The antibody fragment covered a mostly helical surface on a BON domain-containing protein from a Gemmataceae bacterium, where tyrosines, leucines and histidines lay beside polar side chains and a loop arginine. All structures and binding effects described here were predicted by computer, and none was measured at the bench.

Target sequence: MTLDTHECRIDPGCQEILDELEARVRNSLGGRLQDFRILRQDGCLILQGRATSYYVKQLAQHHVQACSELPVLANDIEVV

Starting antibody: VH: EVQLVESGGGLVKPGGSLKLSCAASGFTFSSYWMSWVRQTPEKRLEWVAMIDQEGLVQYYPDSVKGRFTISRDNAKNTLYLQMSSLRSEDTAMYYCARNDENFNFDYWGQGTLVTVSA VL: DIQMTQSPASQSASLGESVTITCLASQTIGTSLAWYQQKPGKSPQLLIYAASNLADGVPSRFSGSGSGTKFSFKISSLQAEDFVSYYCQQLYGPPTTFGGGTKLEIK

Predicted structure:
């Protein structure tokens, strides 16, 4: 899955859909990604958490971008 | 013993389609991310697809995006690669590979040859 | 995409000698680099991960080093089975990419 550019827009990314996406990303990456959260701010998304590698940090972002109409404003996942 | 056995390769014309299979054994297949990696006639290695444990998320490089689809059937311990709109540059040996915790390719199959020729 | 430039493309050496193969990344990749061995007619096998860690069962004559953009792979005391091909791979950023390979040939 490669990413397409998304507009920052107000679409149905309601919190329940984001919570489901958050859980899927956590399940997919497992212990490689801890404390993962998707925050919604002004129609955009901010990613938080701790990743075991930069590759994992980027995979998490790609997963969210592929499944959400809302753009990722910031990827604040810390690589530890 | 971890085993990965690819099948389904062959000769196909440009624009054609082909579905590859990889039978997995010797490990808990549903616990691992899996990939397809190809080796061109010039011996260059290129990753072409990756899929998570449950088959919910798939990743592709731009070179195959929209033409290739990776999938898995965990009940059958089988990984798949559906290829369509094939081009001559897709000619390669296609390997099934298991991703370890750090996404290295720790086990590979023997490969299946795909030849795309007019 | 992150480009991996592997050199040399081929290398001749004698039994018992040591050789060093280099990979250069087009941007910093930390230590997110693996090395693979490929024997003729076989699939690649993982030798080294995270730049310097030997995979299970890999003999200690193989070693890796480096960080950032420049990485080295060394084989000490070459044995007959070592005269095959080697590839580096970056795992820093998707898509993961490989070096062009090095074929090691016996003199």
């Amino acid at each position: 899955m490669t990413l397409d550019t998304h507009e920052c827009r107000i679409d149905p990314g309601c919190q329940e859909i984001l919570d489901e996406l958050e859980a899927r990303v956590r399940n997919s990456l497992g212990g490689r990604l801890q404390d993962f959260r998707i925050l919604r701010q002004d129609g955009c998304l901010i990613l938080q958490g701790r990743a075991t590698s930069y590759y994992v940090k980027q995979l998490a972002q790609h997963h969210v971008q592929a499944c959400s109409e809302l753009p990722v404003l910031a990827n604040d996942i810390e690589v530890v | 013993e971890v085993q990965l056995v690819e099948s389904g390769g062959g000769l196909v014309k440009p624009g054609g389609s082909l579905k590859l299979s990889c039978a997995a054994s010797g490990f808990t297949f549903s616990s691992y991310w899996m990939s397809w990696v190809r080796q061109t006639p010039e011996k260059r290695l290129e990753w072409v697809a990756m899929i998570d444990q449950e088959g919910l998320v798939q990743y592709y490089p731009d070179s195959v995006k929209g033409r290739f689809t990776i999938s898995r059937d965990n009940a059958k311990n089988t990984l798949y690669l559906q290829m369509s709109s094939l081009r001559s540059e897709d000619t390669a040996m296609y390997y099934c590979a298991r991703n370890d915790e750090n996404f290295n390719f720790d086990y590979w199959g023997q490969g299946t040859l795909v030849t795309v020729s007019a | 995409d992150i480009q991996m430039t592997q050199s040399p493309a081929s290398q001749s050496a004698s039994l018992g000698e040591s050789v060093t193969i280099t990979c250069l990344a087009s941007q910093t990749i930390g230590t997110s680099l693996a090395w693979y061995q490929q024997k003729p007619g076989k699939s690649p096998q993982l030798l080294i991960y995270a730049a310097s860690n030997l995979a299970d069962g890999v003999p200690s004559r193989f070693s890796g080093s480096g960080s950032g953009t420049k990485f080295s792979f060394k084989i000490s005391s070459l044995q007959a089975e070592d005269f095959v091909s080697y590839y580096c791979q970056q795992l820093y950023g998707p898509p993961t990419t490989f070096g062009g390979g090095t074929k090691l040939e016996i003199k």

Residues are numbered sequentially along each chain, without an antibody numbering scheme. At the outset, heavy-chain W33, D52 and Q53 surrounded target S28, heavy-chain M50, Y59 and F103 met target L59, and the third light-chain loop lay against target Y54, Y55 and Q58.

Light-chain Y92H replaced a tyrosine that rested against target Y54 and shared a backbone hydrogen bond with Y55. The modelled interface improved, and the mutation entered the parent sequence. Histidine kept both interactions, so a smaller ring sufficed, although the contacts did not explain the gain.

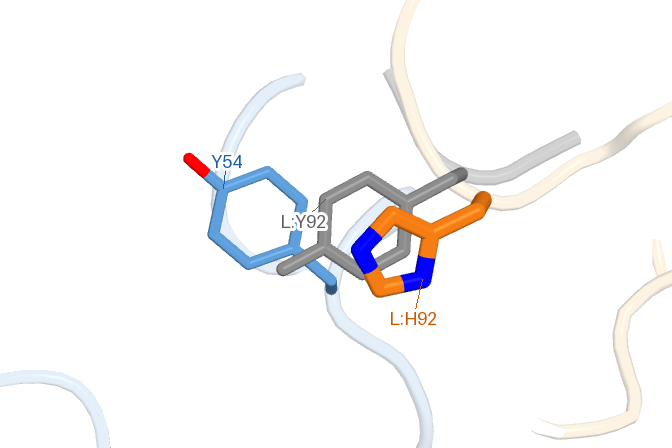
Light-chain Y92H beside target Y54, with the old side chain in gray, the new one in orange and the target in blue. In every panel, a dashed line is a polar contact in that particular model; the description keeps to bonds found in a majority of the models.

Heavy-chain Q53Y changed a glutamine that hydrogen-bonded to the backbone of target S28. The modelled interaction got weaker. Tyrosine lay against S28 but bonded to the N27 backbone instead, and heavy-chain E101 lost its packing against target R32. The rigid ring may have suited this polar spot less well than glutamine.

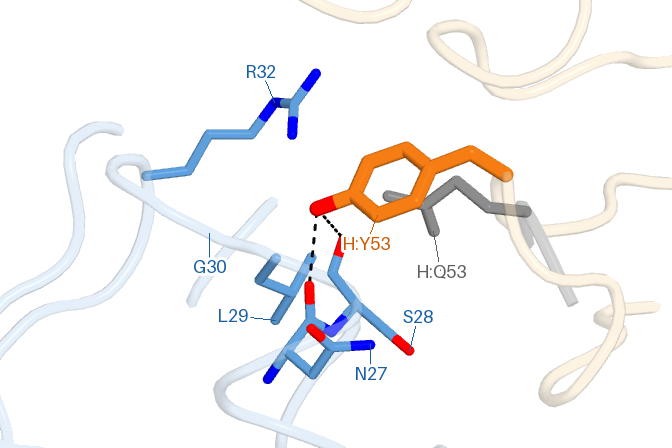
Heavy-chain Q53Y with target N27, S28 and R32.

At light-chain L91, which only grazed target Y55, the mutation was L91Y. The modelled interface deteriorated. Tyrosine added no real contact, and although light-chain P94 reached target L59, packing was lost between light-chain T96 and target Y55 and between heavy-chain Y59 and target H62. The extra bulk probably shifted its neighbors.

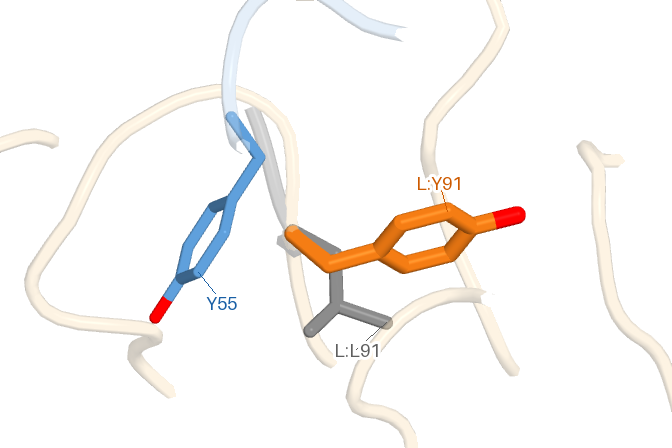
Light-chain L91Y near target Y55, with the old binder laid onto the new pose.

Light-chain L91K and G93E were tried together, where leucine had brushed target Y55 and glycine had brushed Y54 and Y55. The pair weakened the modelled interaction. Both new side chains stayed peripheral, and heavy-chain W33 lost contact with target L59. Charges without salt-bridge partners on the target may have been costly, but neither mutation was tested alone.

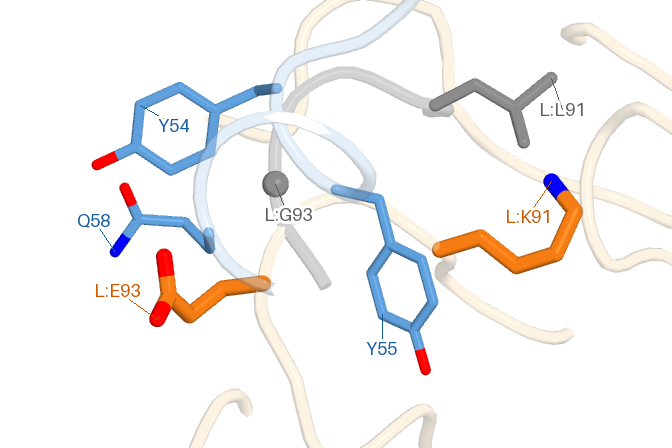
Light-chain L91K and G93E with target Y54, Y55 and Q58.

Another variant combined heavy-chain Y59S and E101D. The tyrosine had touched target L59 and H62 and hydrogen-bonded to the L59 backbone, while the glutamate had held target R32 through packing, a backbone hydrogen bond and a salt bridge. The modelled interface deteriorated sharply, and the antibody could not be placed reliably. Shortening both side chains plausibly loosened two anchors at once.

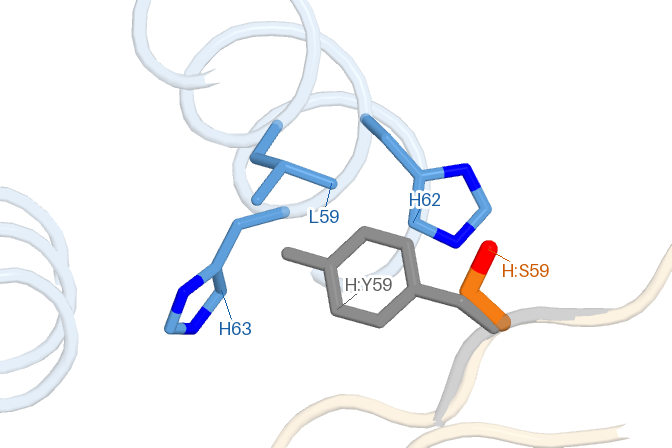
Heavy-chain Y59S with target L59, H62 and H63, the variant laid onto the earlier pose.

Heavy-chain V57Y enlarged a valine that sat against target H63. The modelled interaction became much weaker. Tyrosine kept H63 and reached C67, but heavy-chain Y59 lost its hydrogen bond to the target backbone, suggesting that the ring disturbed a more valuable neighbor.

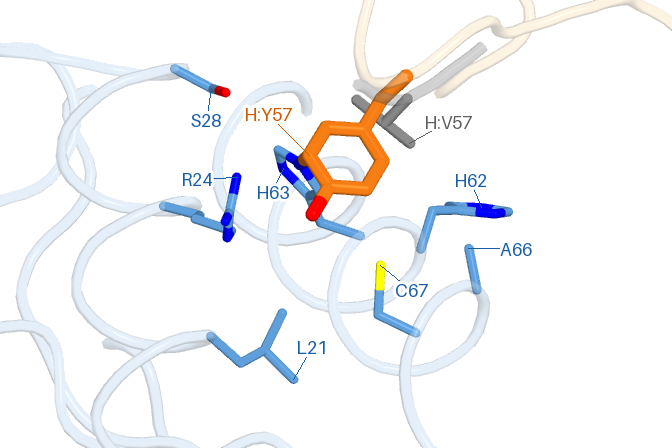
Heavy-chain V57Y among target residues including H62, H63 and C67.

Heavy-chain L56W replaced a leucine that leaned on target R24. The modelled interaction got stronger, and this variant became the parent sequence. Tryptophan covered both R24 and N27, and its broad face probably outweighed the loss of packing between heavy-chain E101 and target R32.

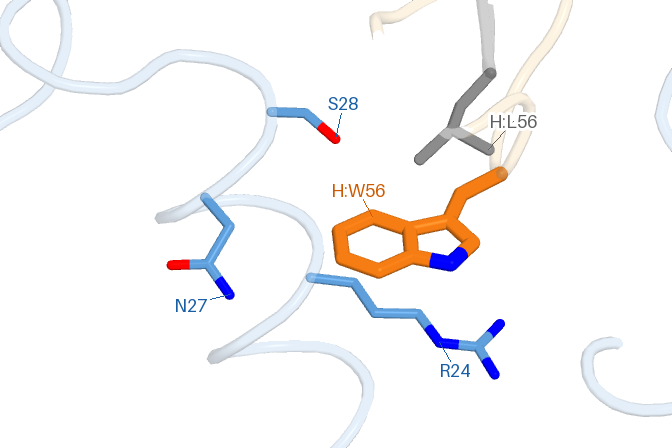
Heavy-chain L56W with target R24, N27 and S28.

Heavy-chain V57L was paired with light-chain T96N, at positions that touched target H63 and Y55, respectively. The modelled interface deteriorated. Leucine added contact with target S28 and asparagine added a hydrogen bond to Y55, so the contacts offered no explanation for the decline.

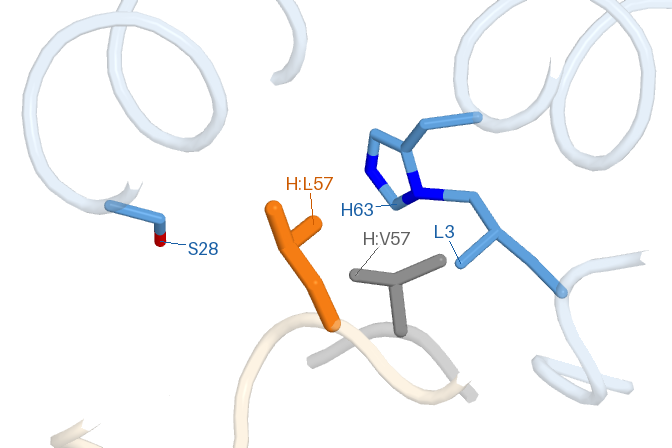
Heavy-chain V57L with target L3, S28 and H63.

Light-chain G93S and P94I changed a glycine that skimmed target Y55 and a proline that rested on Y55 and Q58. Together they improved the modelled interface, and both were carried forward. Serine made only glancing contacts, whereas isoleucine kept the proline's partners, reached target L59 and formed a backbone hydrogen bond to Q58. Replacing proline frees a backbone NH, which may have helped, though the two mutations were not separated.

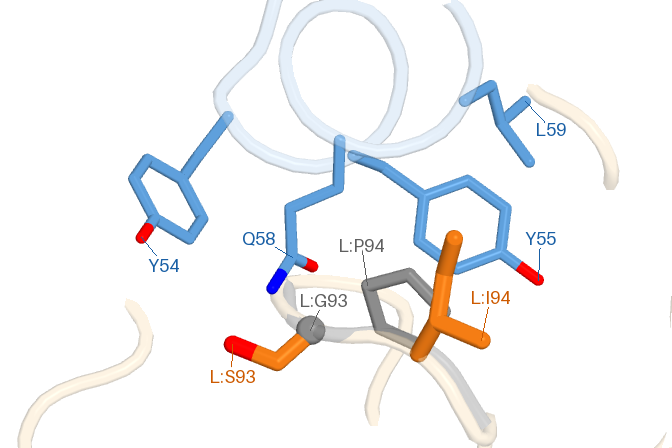
Light-chain G93S and P94I with target Y54, Y55, Q58 and L59.

Heavy-chain D100E came with light-chain S93M. The aspartate had scarcely met target R32, and the serine lay at the fringe of target Y54, Y55 and Q58. The modelled interaction was essentially unchanged, so the parent sequence stayed. Glutamate remained marginal, and methionine settled against Y54 and Q58 without evident benefit.

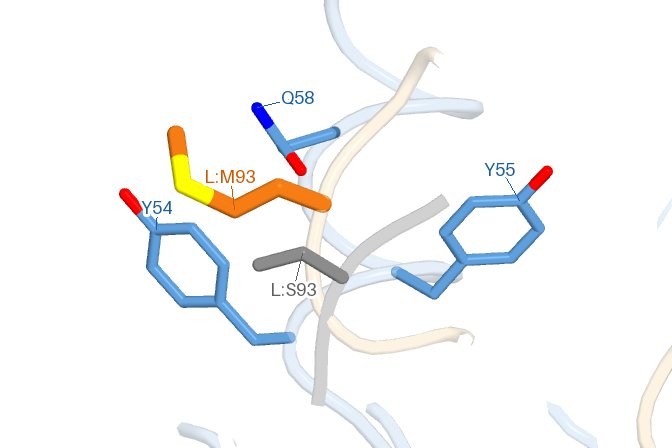
Light-chain S93M with target Y54, Y55 and Q58.

Heavy-chain Y59W exchanged the tyrosine that contacted target L59 and H62 and bonded to the L59 backbone. A large deterioration of the modelled interface followed. Tryptophan retained only the packing against L59, and the backbone of heavy-chain Q58 lost its hydrogen bond to target H62. The larger ring apparently could not reproduce tyrosine's geometry.

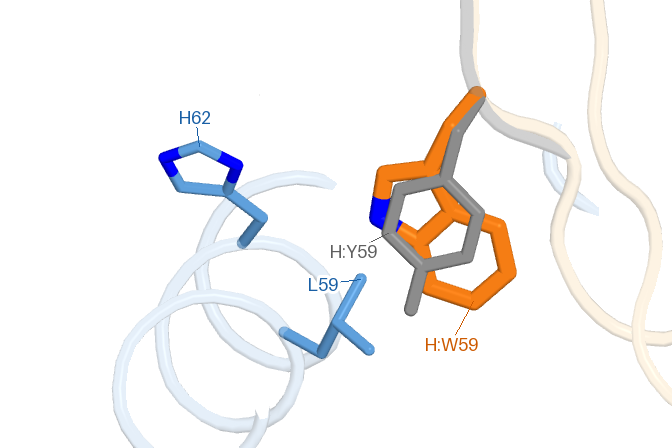
Heavy-chain Y59W with target L59 and H62, the old binder laid onto the new pose.

Heavy-chain W33F and Y59F altered two rings that hydrogen-bonded to the target backbone, at S28 and L59 respectively. The tryptophan had also touched target S28, L29 and L59, and the tyrosine L59 and H62. The modelled interaction got far weaker. Both bonds vanished, as did the one from heavy-chain D52 to target S28, and heavy-chain F33 touched only target H63. Losing the rings' polar groups probably mattered, but each mutation's share was unknown.

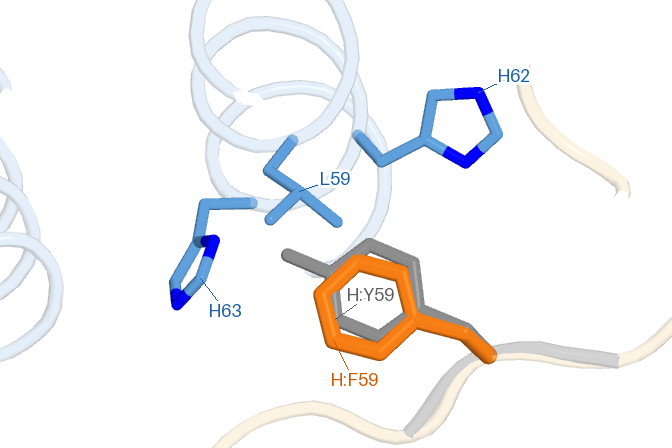
Heavy-chain Y59F with target L59, H62 and H63, the old binder laid onto the new pose.

Heavy-chain Y59Q put a flexible amide in place of the ring that lay on target L59 and H62 and bonded to the backbone. The modelled interface deteriorated greatly. Glutamine touched both residues and hydrogen-bonded to H62, but the L59 backbone bond was gone, and heavy-chain M50, W56 and Q58 each lost an interaction. A different hydrogen bond seemed to be no substitute.

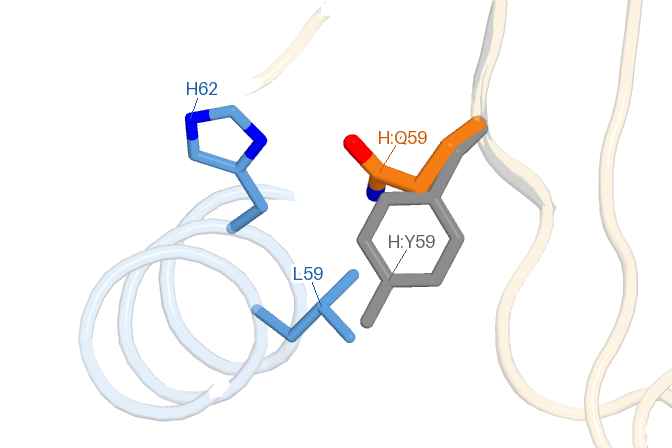
Heavy-chain Y59Q with target L59 and H62, the old binder laid onto the new pose.

Heavy-chain D100E was then tried alone, lengthening the aspartate that grazed target R32. The modelled interaction held steady, and the mutation was not kept. Glutamate engaged R32 no more closely, which suggested that the earlier pairing with light-chain S93M had combined two roughly neutral changes.

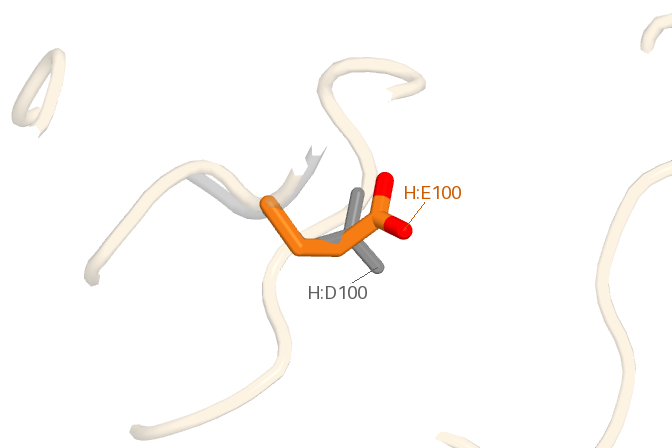
Heavy-chain D100E, with no target residue close enough to be drawn.

Light-chain T96W replaced a threonine that nestled against target Y55. The modelled interaction weakened severely, and no trustworthy arrangement of the complex emerged. Tryptophan was probably too large for the space, although there were no contacts to confirm this.

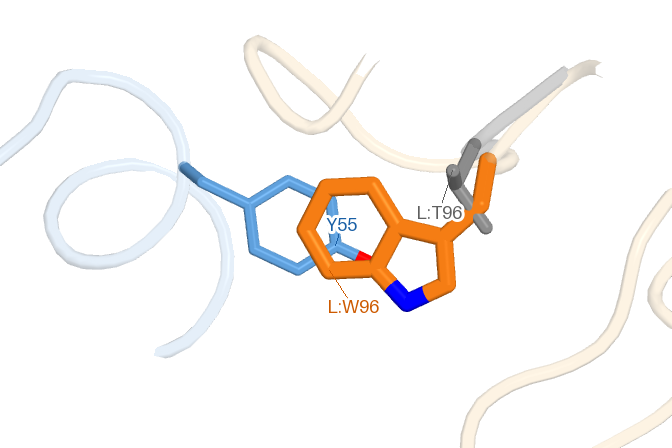
Light-chain T96W beside target Y55, the variant laid onto the earlier pose.

Light-chain I94L moved the branch point of a residue that touched target Y55, Q58 and L59 and bonded to Q58 through its backbone. The modelled interface stayed about the same, and the parent sequence kept isoleucine. Leucine preserved all these interactions, so either aliphatic shape appeared to fit.

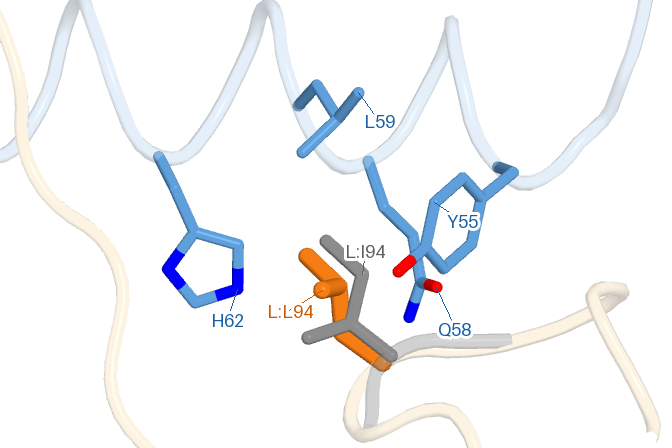
Light-chain I94L with target Y55, Q58, L59 and H62.

Heavy-chain V57L and light-chain I94F enlarged the valine on target H63 and the isoleucine on target Y55, Q58 and L59. The result was a weaker modelled interaction. Leucine additionally reached target R24 and S28, and phenylalanine reached H62, but heavy-chain Q58 lost its backbone bond to that histidine. Crowding was a possible cause, and either mutation could have contributed.

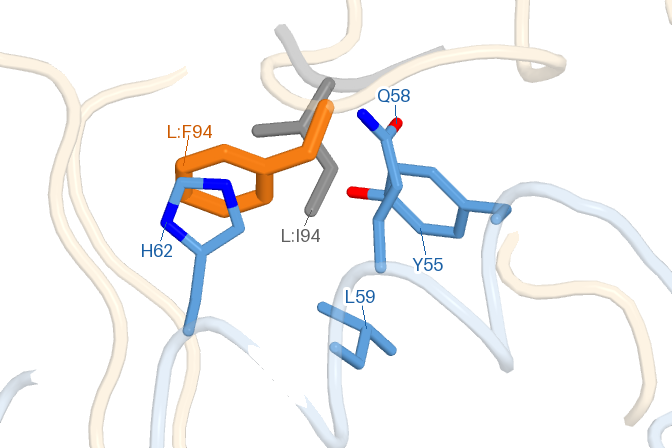
Light-chain I94F with target Y55, Q58, L59 and H62.

The best design carried heavy-chain L56W and light-chain Y92H, G93S and P94I. Its modelled interface was far better than the starting one and was predicted with confidence.

Final antibody: VH: EVQLVESGGGLVKPGGSLKLSCAASGFTFSSYWMSWVRQTPEKRLEWVAMIDQEGWVQYYPDSVKGRFTISRDNAKNTLYLQMSSLRSEDTAMYYCARNDENFNFDYWGQGTLVTVSA VL: DIQMTQSPASQSASLGESVTITCLASQTIGTSLAWYQQKPGKSPQLLIYAASNLADGVPSRFSGSGSGTKFSFKISSLQAEDFVSYYCQQLHSIPTTFGGGTKLEIK

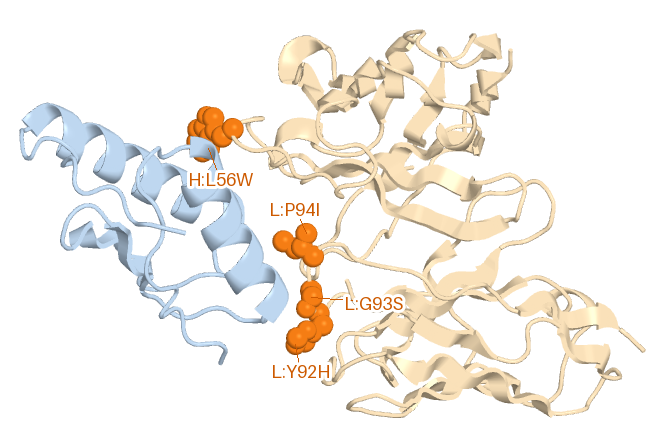
The whole final complex, with the target in pale blue, the binder in pale orange and the side chains that differ from the start as orange spheres.

Against this target, the predictions favored heavy-chain aromatics that both packed and hydrogen-bonded to the target backbone: W33 at target S28 and, especially, Y59 at target L59. Every variant that replaced this tyrosine fared far worse. Around them, the best model kept polar heavy-chain D52 and Q53 on target S28, acidic heavy-chain E101 on target R32, and hydrophobic heavy-chain M50 and F103 on target L59.

The predictions also favored a broad ring at heavy-chain 56 over target R24 and N27, histidine at light-chain 92 against target Y54, and isoleucine or leucine at light-chain 94, alongside serine at 93. Heavy-chain V57 and light-chain L91 and T96 were best left compact. The changes to avoid were added bulk at those positions, probably unpaired charges in the light-chain loop, and extra contact gained at the expense of the hydrogen bonds to target S28, L59 and H62.